Designing a minibinder against a BrnT family toxin

A phenylalanine on one helix of this bacterial BrnT family toxin sits among a cluster of hydrophobic side chains from the starting design, an 85-residue minibinder. Nearby, a target strand pairs with a short strand of the binder.

Target sequence: MEIFEGIDGFQWDVSNIEKNHLKHDVLSSECEEIFFNNPLLVFEDIKHSHHEARYYVLGKTNNNRSLFVVFAVRNKLIRVISARDMSKKERSIYETEAKKNTDV

Starting binder: QVSARYVIEELEKWAFRILANMFKKAVRERDLASARRIFYSYPEFFSPEFQELQERLIEALARRDDEEIERLLREYEELLREESR

Co-folded model of the target and the binder:
Amino acid sequence: MEIFEGIDGFQWDVSNIEKNHLKHDVLSSECEEIFFNNPLLVFEDIKHSHHEARYYVLGKTNNNRSLFVVFAVRNKLIRVISARDMSKKERSIYETEAKKNTDV
Amino acid sequence: QVSARYVIEELEKWAFRILANMFKKAVRERDLASARRIFYSYPEFFSPEFQELQERLIEALARRDDEEIERLLREYEELLREESR
Repeated sequence: MEIFEGIDGFQWDVSNIEKNHLKHDVLSSECEEIFFNNPLLVFEDIKHSHHEARYYVLGKTNNNRSLFVVFAVRNKLIRVISARDMSKKERSIYETEAKKNTDV
Repeated sequence: QVSARYVIEELEKWAFRILANMFKKAVRERDLASARRIFYSYPEFFSPEFQELQERLIEALARRDDEEIERLLREYEELLREESR
């Protein structure tokens, strides 16, 4: 997948670690996990991609927690901008899209 | 107004590279807790040979054996180059 080609890891600092943990009780480790569990749905955030490409993802943690994560790529690192639990609509999209592609 | 651009079904190649680098960074920072977390959270992405090196690195971290850590890191980096070919 071209957006992950050349990625070396994640960029964490105090601002994005505490923002997501305090606001939505999502750990940095949980944000990382969703990138490594099938299936992962990636969408380009066209409205917010004017200066740098931004993406959002729907994915599952290792403990099957359903997350919505917004990220950008900076210096070959994934920087999580925000993370929260999926809404009901997002969970429906995830299940529907995942089934269509895994049945191939 | 959400449209899928990608559904990611084969994570193995780029996921291995990212996870291998995350483990290496944890070792370089002497972050034993993160090294252990990566080893136990993502075993399916690493070959048995990588897992053996990771175990040795975790043991060396726990002993604070800096010479052994650096030696094993060089072996880890060499194996990473071989697997990325």

That phenylalanine is target F36, and the target strand includes L40 through E44. Each candidate below adds mutations to the running best, which begins as the starting binder. All structures, and every gain, loss or tie in binding, are computational estimates rather than measurements.

What happens with A15W in the binder's first helix and Y42F in a loop?

Prediction: The pair is predicted to diminish binding sharply. Both original residues touch target F36, and Y42 also meets target E33. The candidate has no reliable docked structure. Tryptophan may crowd a space that suits alanine, although the lost tyrosine hydroxyl could also matter.

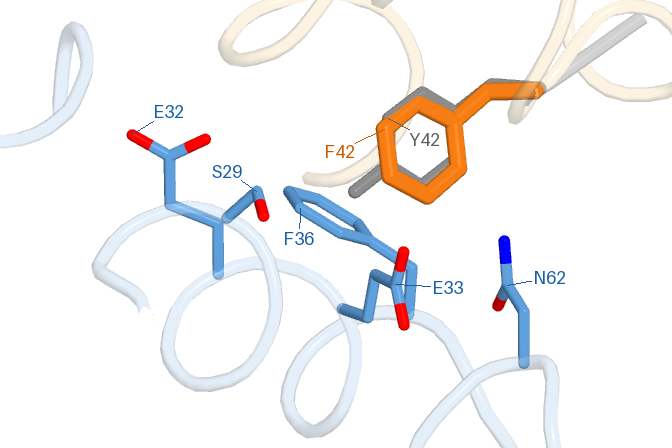
Y42F near target E33 and F36, with the old side chain gray, the new one orange and target residues blue. Throughout, dashed lines are the polar contacts of just the one model drawn; only those that persist from model to model count as bonds in the text.

How does the binder fare with M22Q in its first helix and R37E in its second?

Prediction: Predicted affinity decreases greatly. M22 originally rests on target F10, while R37 forms a salt bridge with target E32. The mutant cannot be placed with confidence, but putting a negative charge opposite E32 is a plausible cause.

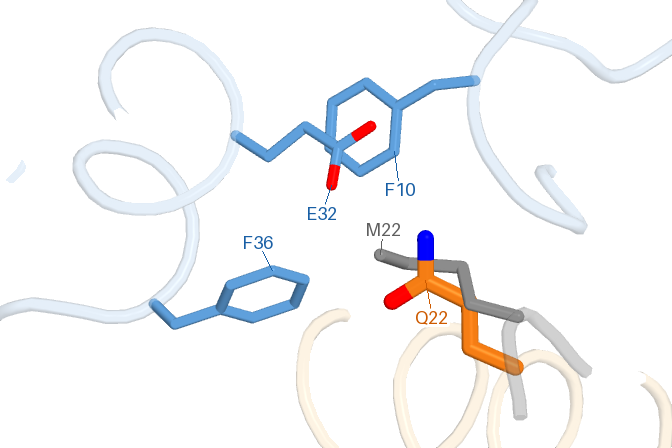
M22Q with target F10, E32 and F36.

What about V7G, in the loop after the binder's strand, with L11M in the first helix?

Prediction: Predicted affinity increases, and this becomes the running best. Glycine gives up valine's contacts with target L41 and N101. Methionine keeps leucine's contacts with target F36, N37 and N38 and adds L40. The binder also shifts, so its A4 now makes a backbone hydrogen bond to target V42 while its Y6 pairs with L40. A more flexible loop may allow this realignment, but neither mutation is tested alone.

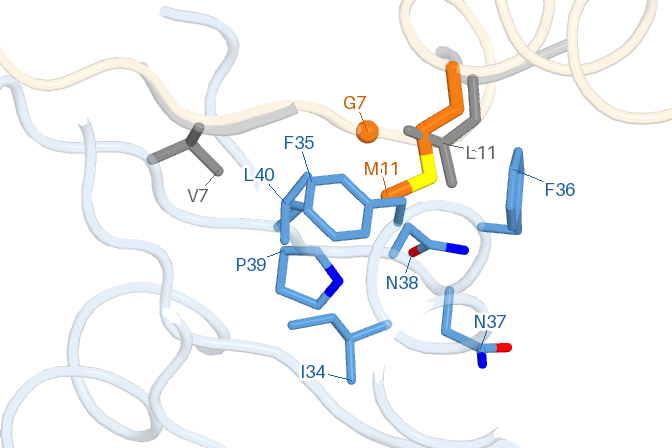
L11M and V7G beside target F36, N37, N38 and L40.

How do R37L in the second helix and E44R in the following loop affect binding?

Prediction: Modelled affinity decreases steeply. Leucine loses the contacts with target S29 and E32, while the new arginine hydrogen-bonds to target N37 and the F36 backbone. Binder M11 also trades target F36, N37 and N38 for M1 and F4. The added bonds apparently cannot offset these changes.

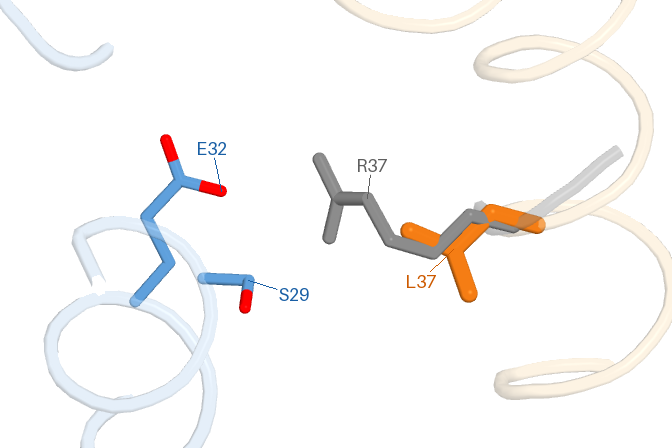
R37L opposite target S29 and E32.

What follows from Y6F in the strand and E10D in the first helix?

Prediction: These mutations are expected to diminish binding greatly. Binder Y6 lies against target F4, L40 and V42 and pairs with the L40 backbone; phenylalanine touches only L40 and L41, without that bond. Neither acid at position 10 makes lasting contact, so disturbed strand pairing is a likely explanation.

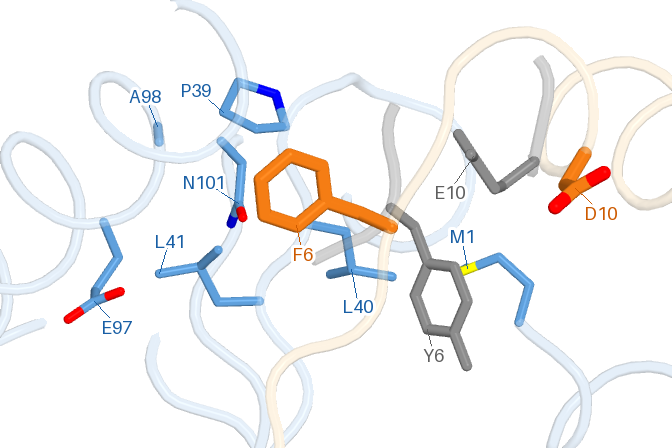
Y6F and E10D with target P39, L40 and L41.

What if the strand takes S3P and the first helix L19F?

Prediction: There is a large decrease in predicted affinity. Proline still touches target F43 and phenylalanine still touches F36, but binder W14 stops packing against target F35, and Y42 against target E33. Proline lacks a backbone NH and often suits strands poorly, while the larger ring may displace its neighbours.

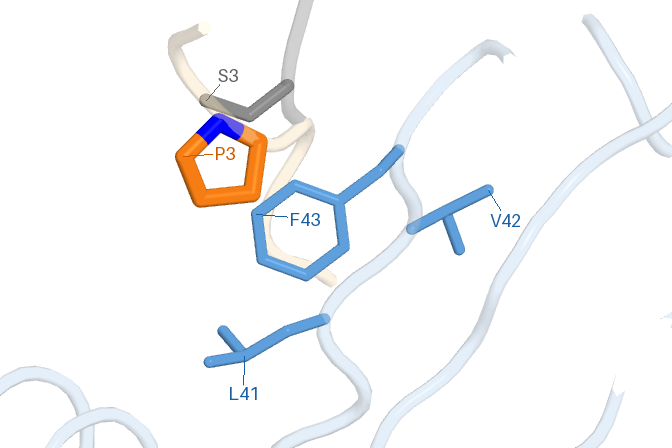
S3P alongside target L41, V42 and F43.

Where do two loop mutations, V2A and F45L, lead?

Prediction: Computed affinity decreases sharply. Alanine settles against target F43, which valine only grazes, but leucine loses the contact that F45 makes with target F36. Removing an aromatic partner from that cluster seems the likelier cost.

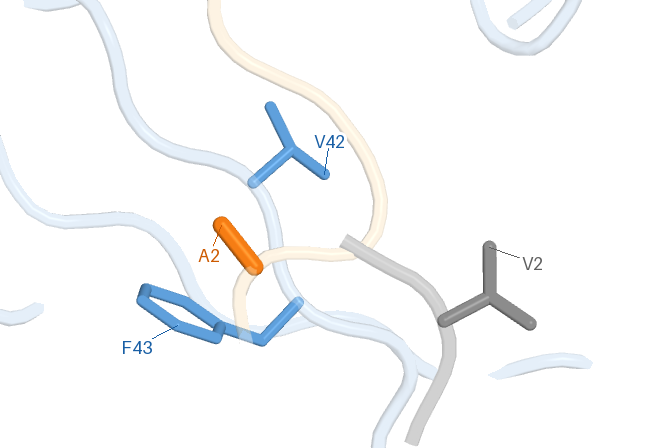
V2A near target V42 and F43, with the old binder overlaid on the new pose.

What is the effect of R5Q in the strand plus R17F in the first helix?

Prediction: Predicted affinity decreases. Glutamine retains target L41 and a hydrogen bond to the E97 backbone, but loses P39 and N101. Phenylalanine can supply neither R17's salt bridge to target D8 nor its hydrogen bond to the I7 backbone, suggesting that this loop prefers a polar partner.

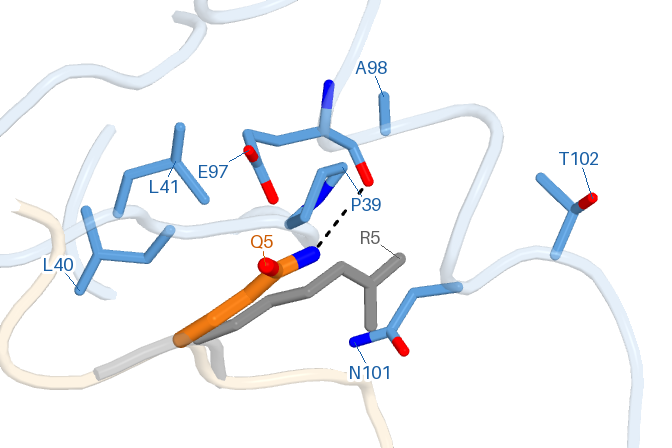
R5Q among target P39, L41, E97 and N101.

How does S3V in the strand combine with I8Q in the first helix?

Prediction: Predicted affinity is about the same, so neither mutation is kept. Valine adds backbone pairing with target V42 and touches V42, F43 and E44, while glutamine hydrogen-bonds to target N38. The contacts do not explain why this fuller interface brings no gain.

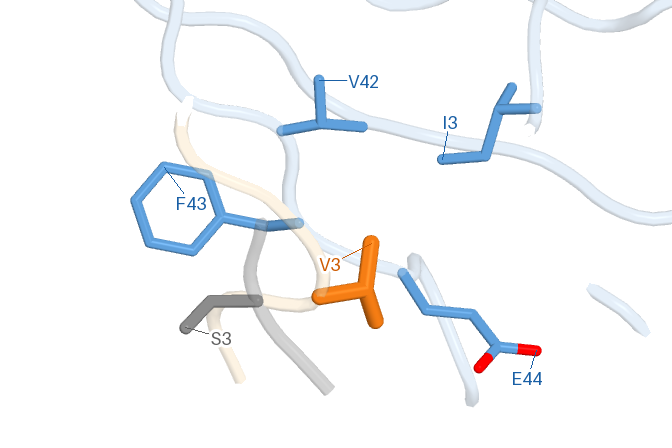
S3V beside target V42, F43 and E44.

What comes of G7D in the loop and L19F in the first helix?

Prediction: The combination is predicted to diminish binding severely. In the running best, G7 only brushes target N38 and L19 meets target F36. No dependable arrangement emerges for the mutant. Aspartate may restrict a turn that glycine permits, or phenylalanine may crowd the helix face.

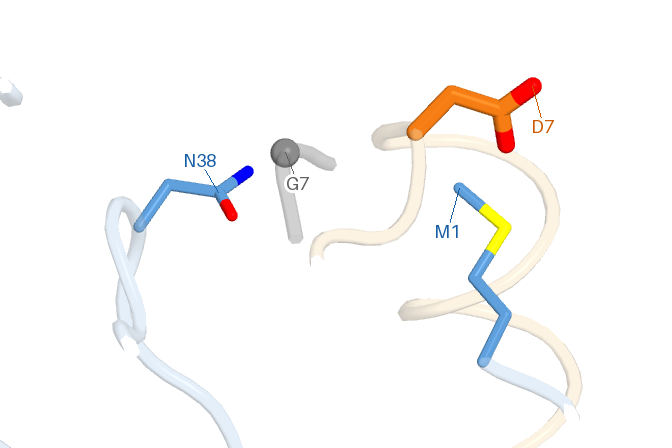
G7D with target M1 and N38.

What do I18A and M22Q do together in the first helix?

Prediction: Modelled affinity decreases by a wide margin. Alanine still meets target F36 but cannot reach I7 as isoleucine does. Glutamine stays against target F10 and exchanges E32 for G9. Both mutations remove hydrophobic surface, probably leaving the patch around I7 and F10 less well covered.

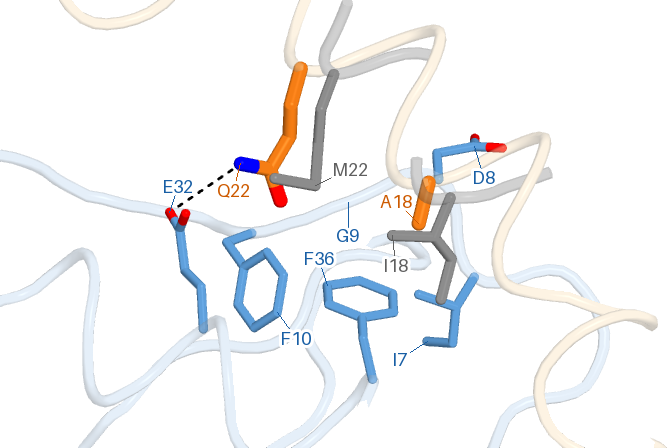
I18A and M22Q facing target I7, G9, F10 and F36.

How about A4V in the strand with L19M in the first helix?

Prediction: Predicted affinity decreases greatly. Position 4 keeps its backbone bond to target V42, and position 19 still touches F36. Elsewhere, binder Y42 loses target E33 and binder F45 loses target F36, hinting that a changed side-chain shape unsettles the surrounding fit.

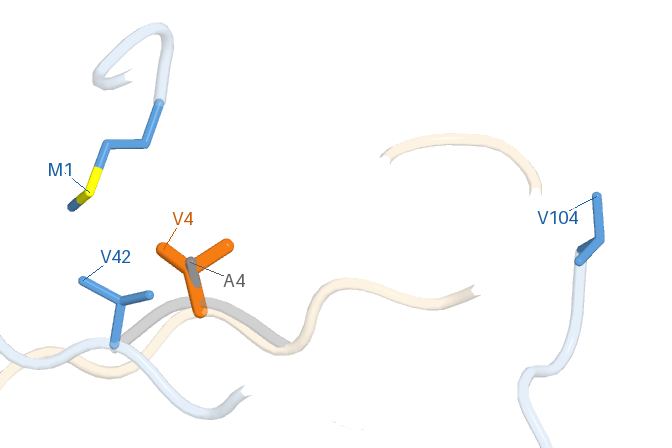
A4V near target M1, V42 and V104.

What results from R17T in the first helix and Y42N in the loop after the second?

Prediction: The pair is expected to diminish binding. Threonine only skims target I7 and D8, losing arginine's hydrogen bond and salt bridge. Asparagine scarcely reaches target F36, whereas tyrosine lies against both E33 and F36. Both replacements may simply be too short.

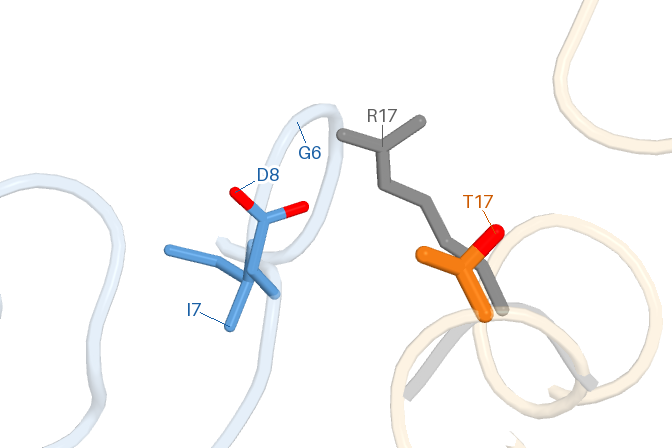
R17T beside target G6, I7 and D8.

How does the first helix respond to W14K and M22L?

Prediction: Computed affinity decreases steeply. Binder W14 spans target F4, F35 and F36, and M22 touches target F10 and E32. The mutant's placement is too uncertain to give new contacts, but a charged lysine is probably a poor substitute for a broad ring among phenylalanines.

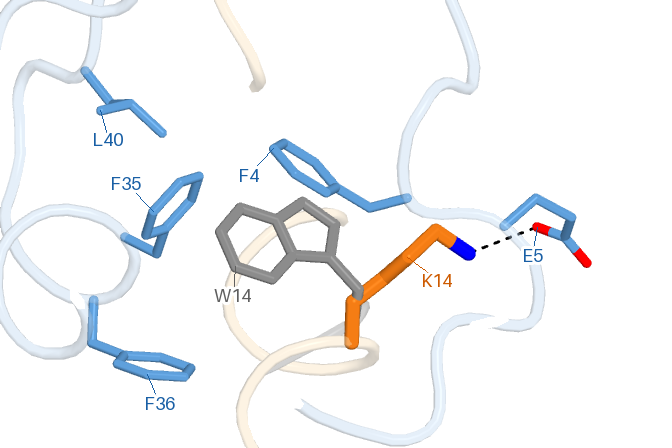
W14K among target F4, F35 and F36.

What happens when A4F in the strand accompanies L19K in the first helix?

Prediction: A large decrease in affinity is predicted. Phenylalanine keeps the backbone bond to target V42 and adds packing against target I3 and V42. Lysine still touches target F36, but binder Y42 loses target E33. The cost of a charge in the hydrophobic cluster may outweigh the added packing.

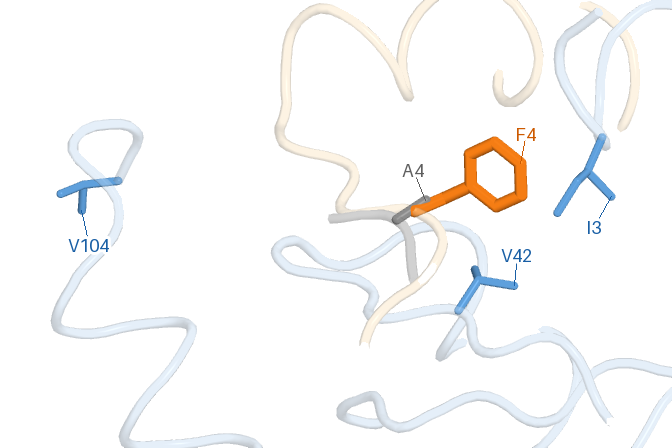
A4F with target I3, V42 and V104.

What do V2P and S3I do at the beginning of the binder's strand?

Prediction: They are predicted to boost binding, and both join the running best. Proline rests against target F43 and E97, where valine only grazes V42 and F43. Isoleucine extends serine's F43 contact to target V42, E44 and Y55 and pairs with the V42 backbone. Beta-branched residues suit strands, but the earlier S3V candidate makes similar contacts without a gain, so isoleucine cannot take sole credit.

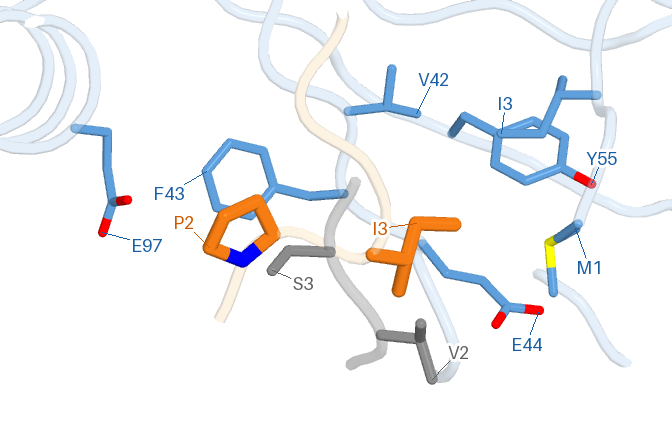
S3I and V2P with target V42, F43, E44, Y55 and E97.

What changes with Q1S at the N-terminus and K25R in the first helix?

Prediction: Predicted affinity holds roughly steady, and the running best stays. Serine, like glutamine, only brushes target F43. Arginine hydrogen-bonds to the target F10 backbone, where lysine has no lasting contact, but that bond may do little more than replace one to water.

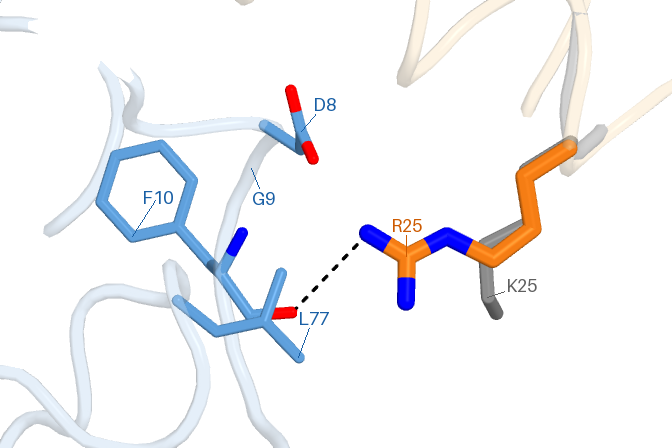
K25R near target D8, G9 and F10.

How does the binder take Q1D at the N-terminus with Y6R in the strand?

Prediction: Modelled affinity decreases. Aspartate loses a marginal contact with target F43. Arginine gives up tyrosine's packing against target F4, L40 and V42 and its backbone bond to L40, and merely grazes N38. This hydrophobic patch seems poorly suited to a charged side chain.

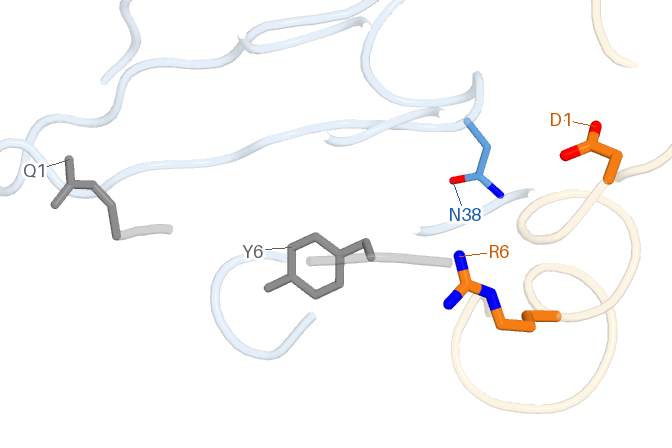
Y6R and Q1D with target N38, the old binder overlaid on the new pose.

What if Q1S is paired with I18M in the first helix?

Prediction: Predicted affinity is essentially unchanged, and neither mutation is carried forward. Serine again only skims target F43. Methionine preserves isoleucine's contacts with target I7, F10 and F36 and adds G9, while binder Y42 loses its hydrogen bond to the target E33 backbone. Position 18 appears to tolerate another sizeable hydrophobic residue.

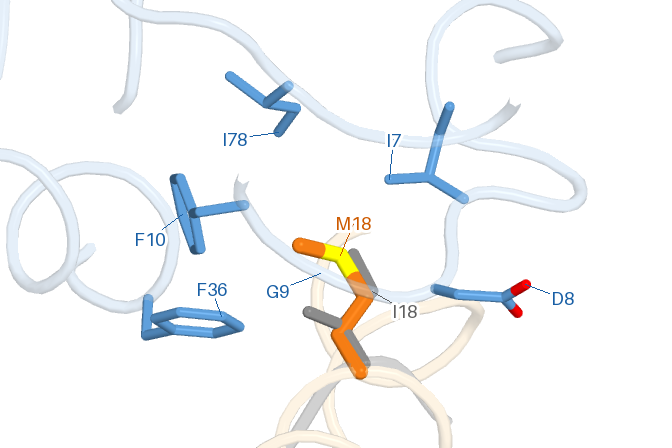
I18M among target I7, G9, F10 and F36.

The best design overall carries V2P, S3I, V7G and L11M. It has higher predicted affinity than the starting binder and a confidently modelled interface.

Final binder: QPIARYGIEEMEKWAFRILANMFKKAVRERDLASARRIFYSYPEFFSPEFQELQERLIEALARRDDEEIERLLREYEELLREESR

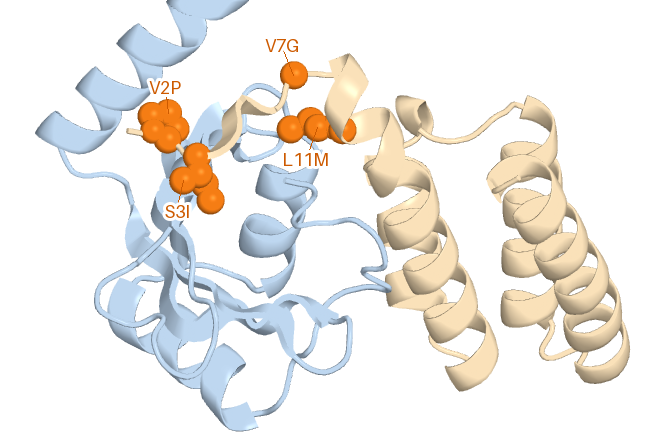
The whole final complex, with the target pale blue, the binder pale orange and the side chains that differ from the start as orange spheres.

Because mutations come in pairs, preferences at single positions are inferences. The predictions favor a closely fitted hydrophobic cluster around target F36: binder M11, aromatic W14, small A15, aliphatic I18 and L19, and the rings of Y42 and F45, with M22 covering target F10. At its edges, they favor arginines at binder positions 17 and 37, opposite target D8 and E32. Along the target strand, they favor backbone pairing through binder I3, A4 and Y6, packing from P2, I3 and Y6, and a flexible glycine at position 7.

The changes to avoid, on these predictions, are charges at binder positions 6, 14 and 19, extra bulk at 15, a small residue at 18, glutamine at 22, and loss of the salt bridges or aromatic rings. Even hydrophobic replacements for A4 and L19 appear only in candidates with much lower predicted affinity, so this target seems to want the matching shape as well as the matching chemistry.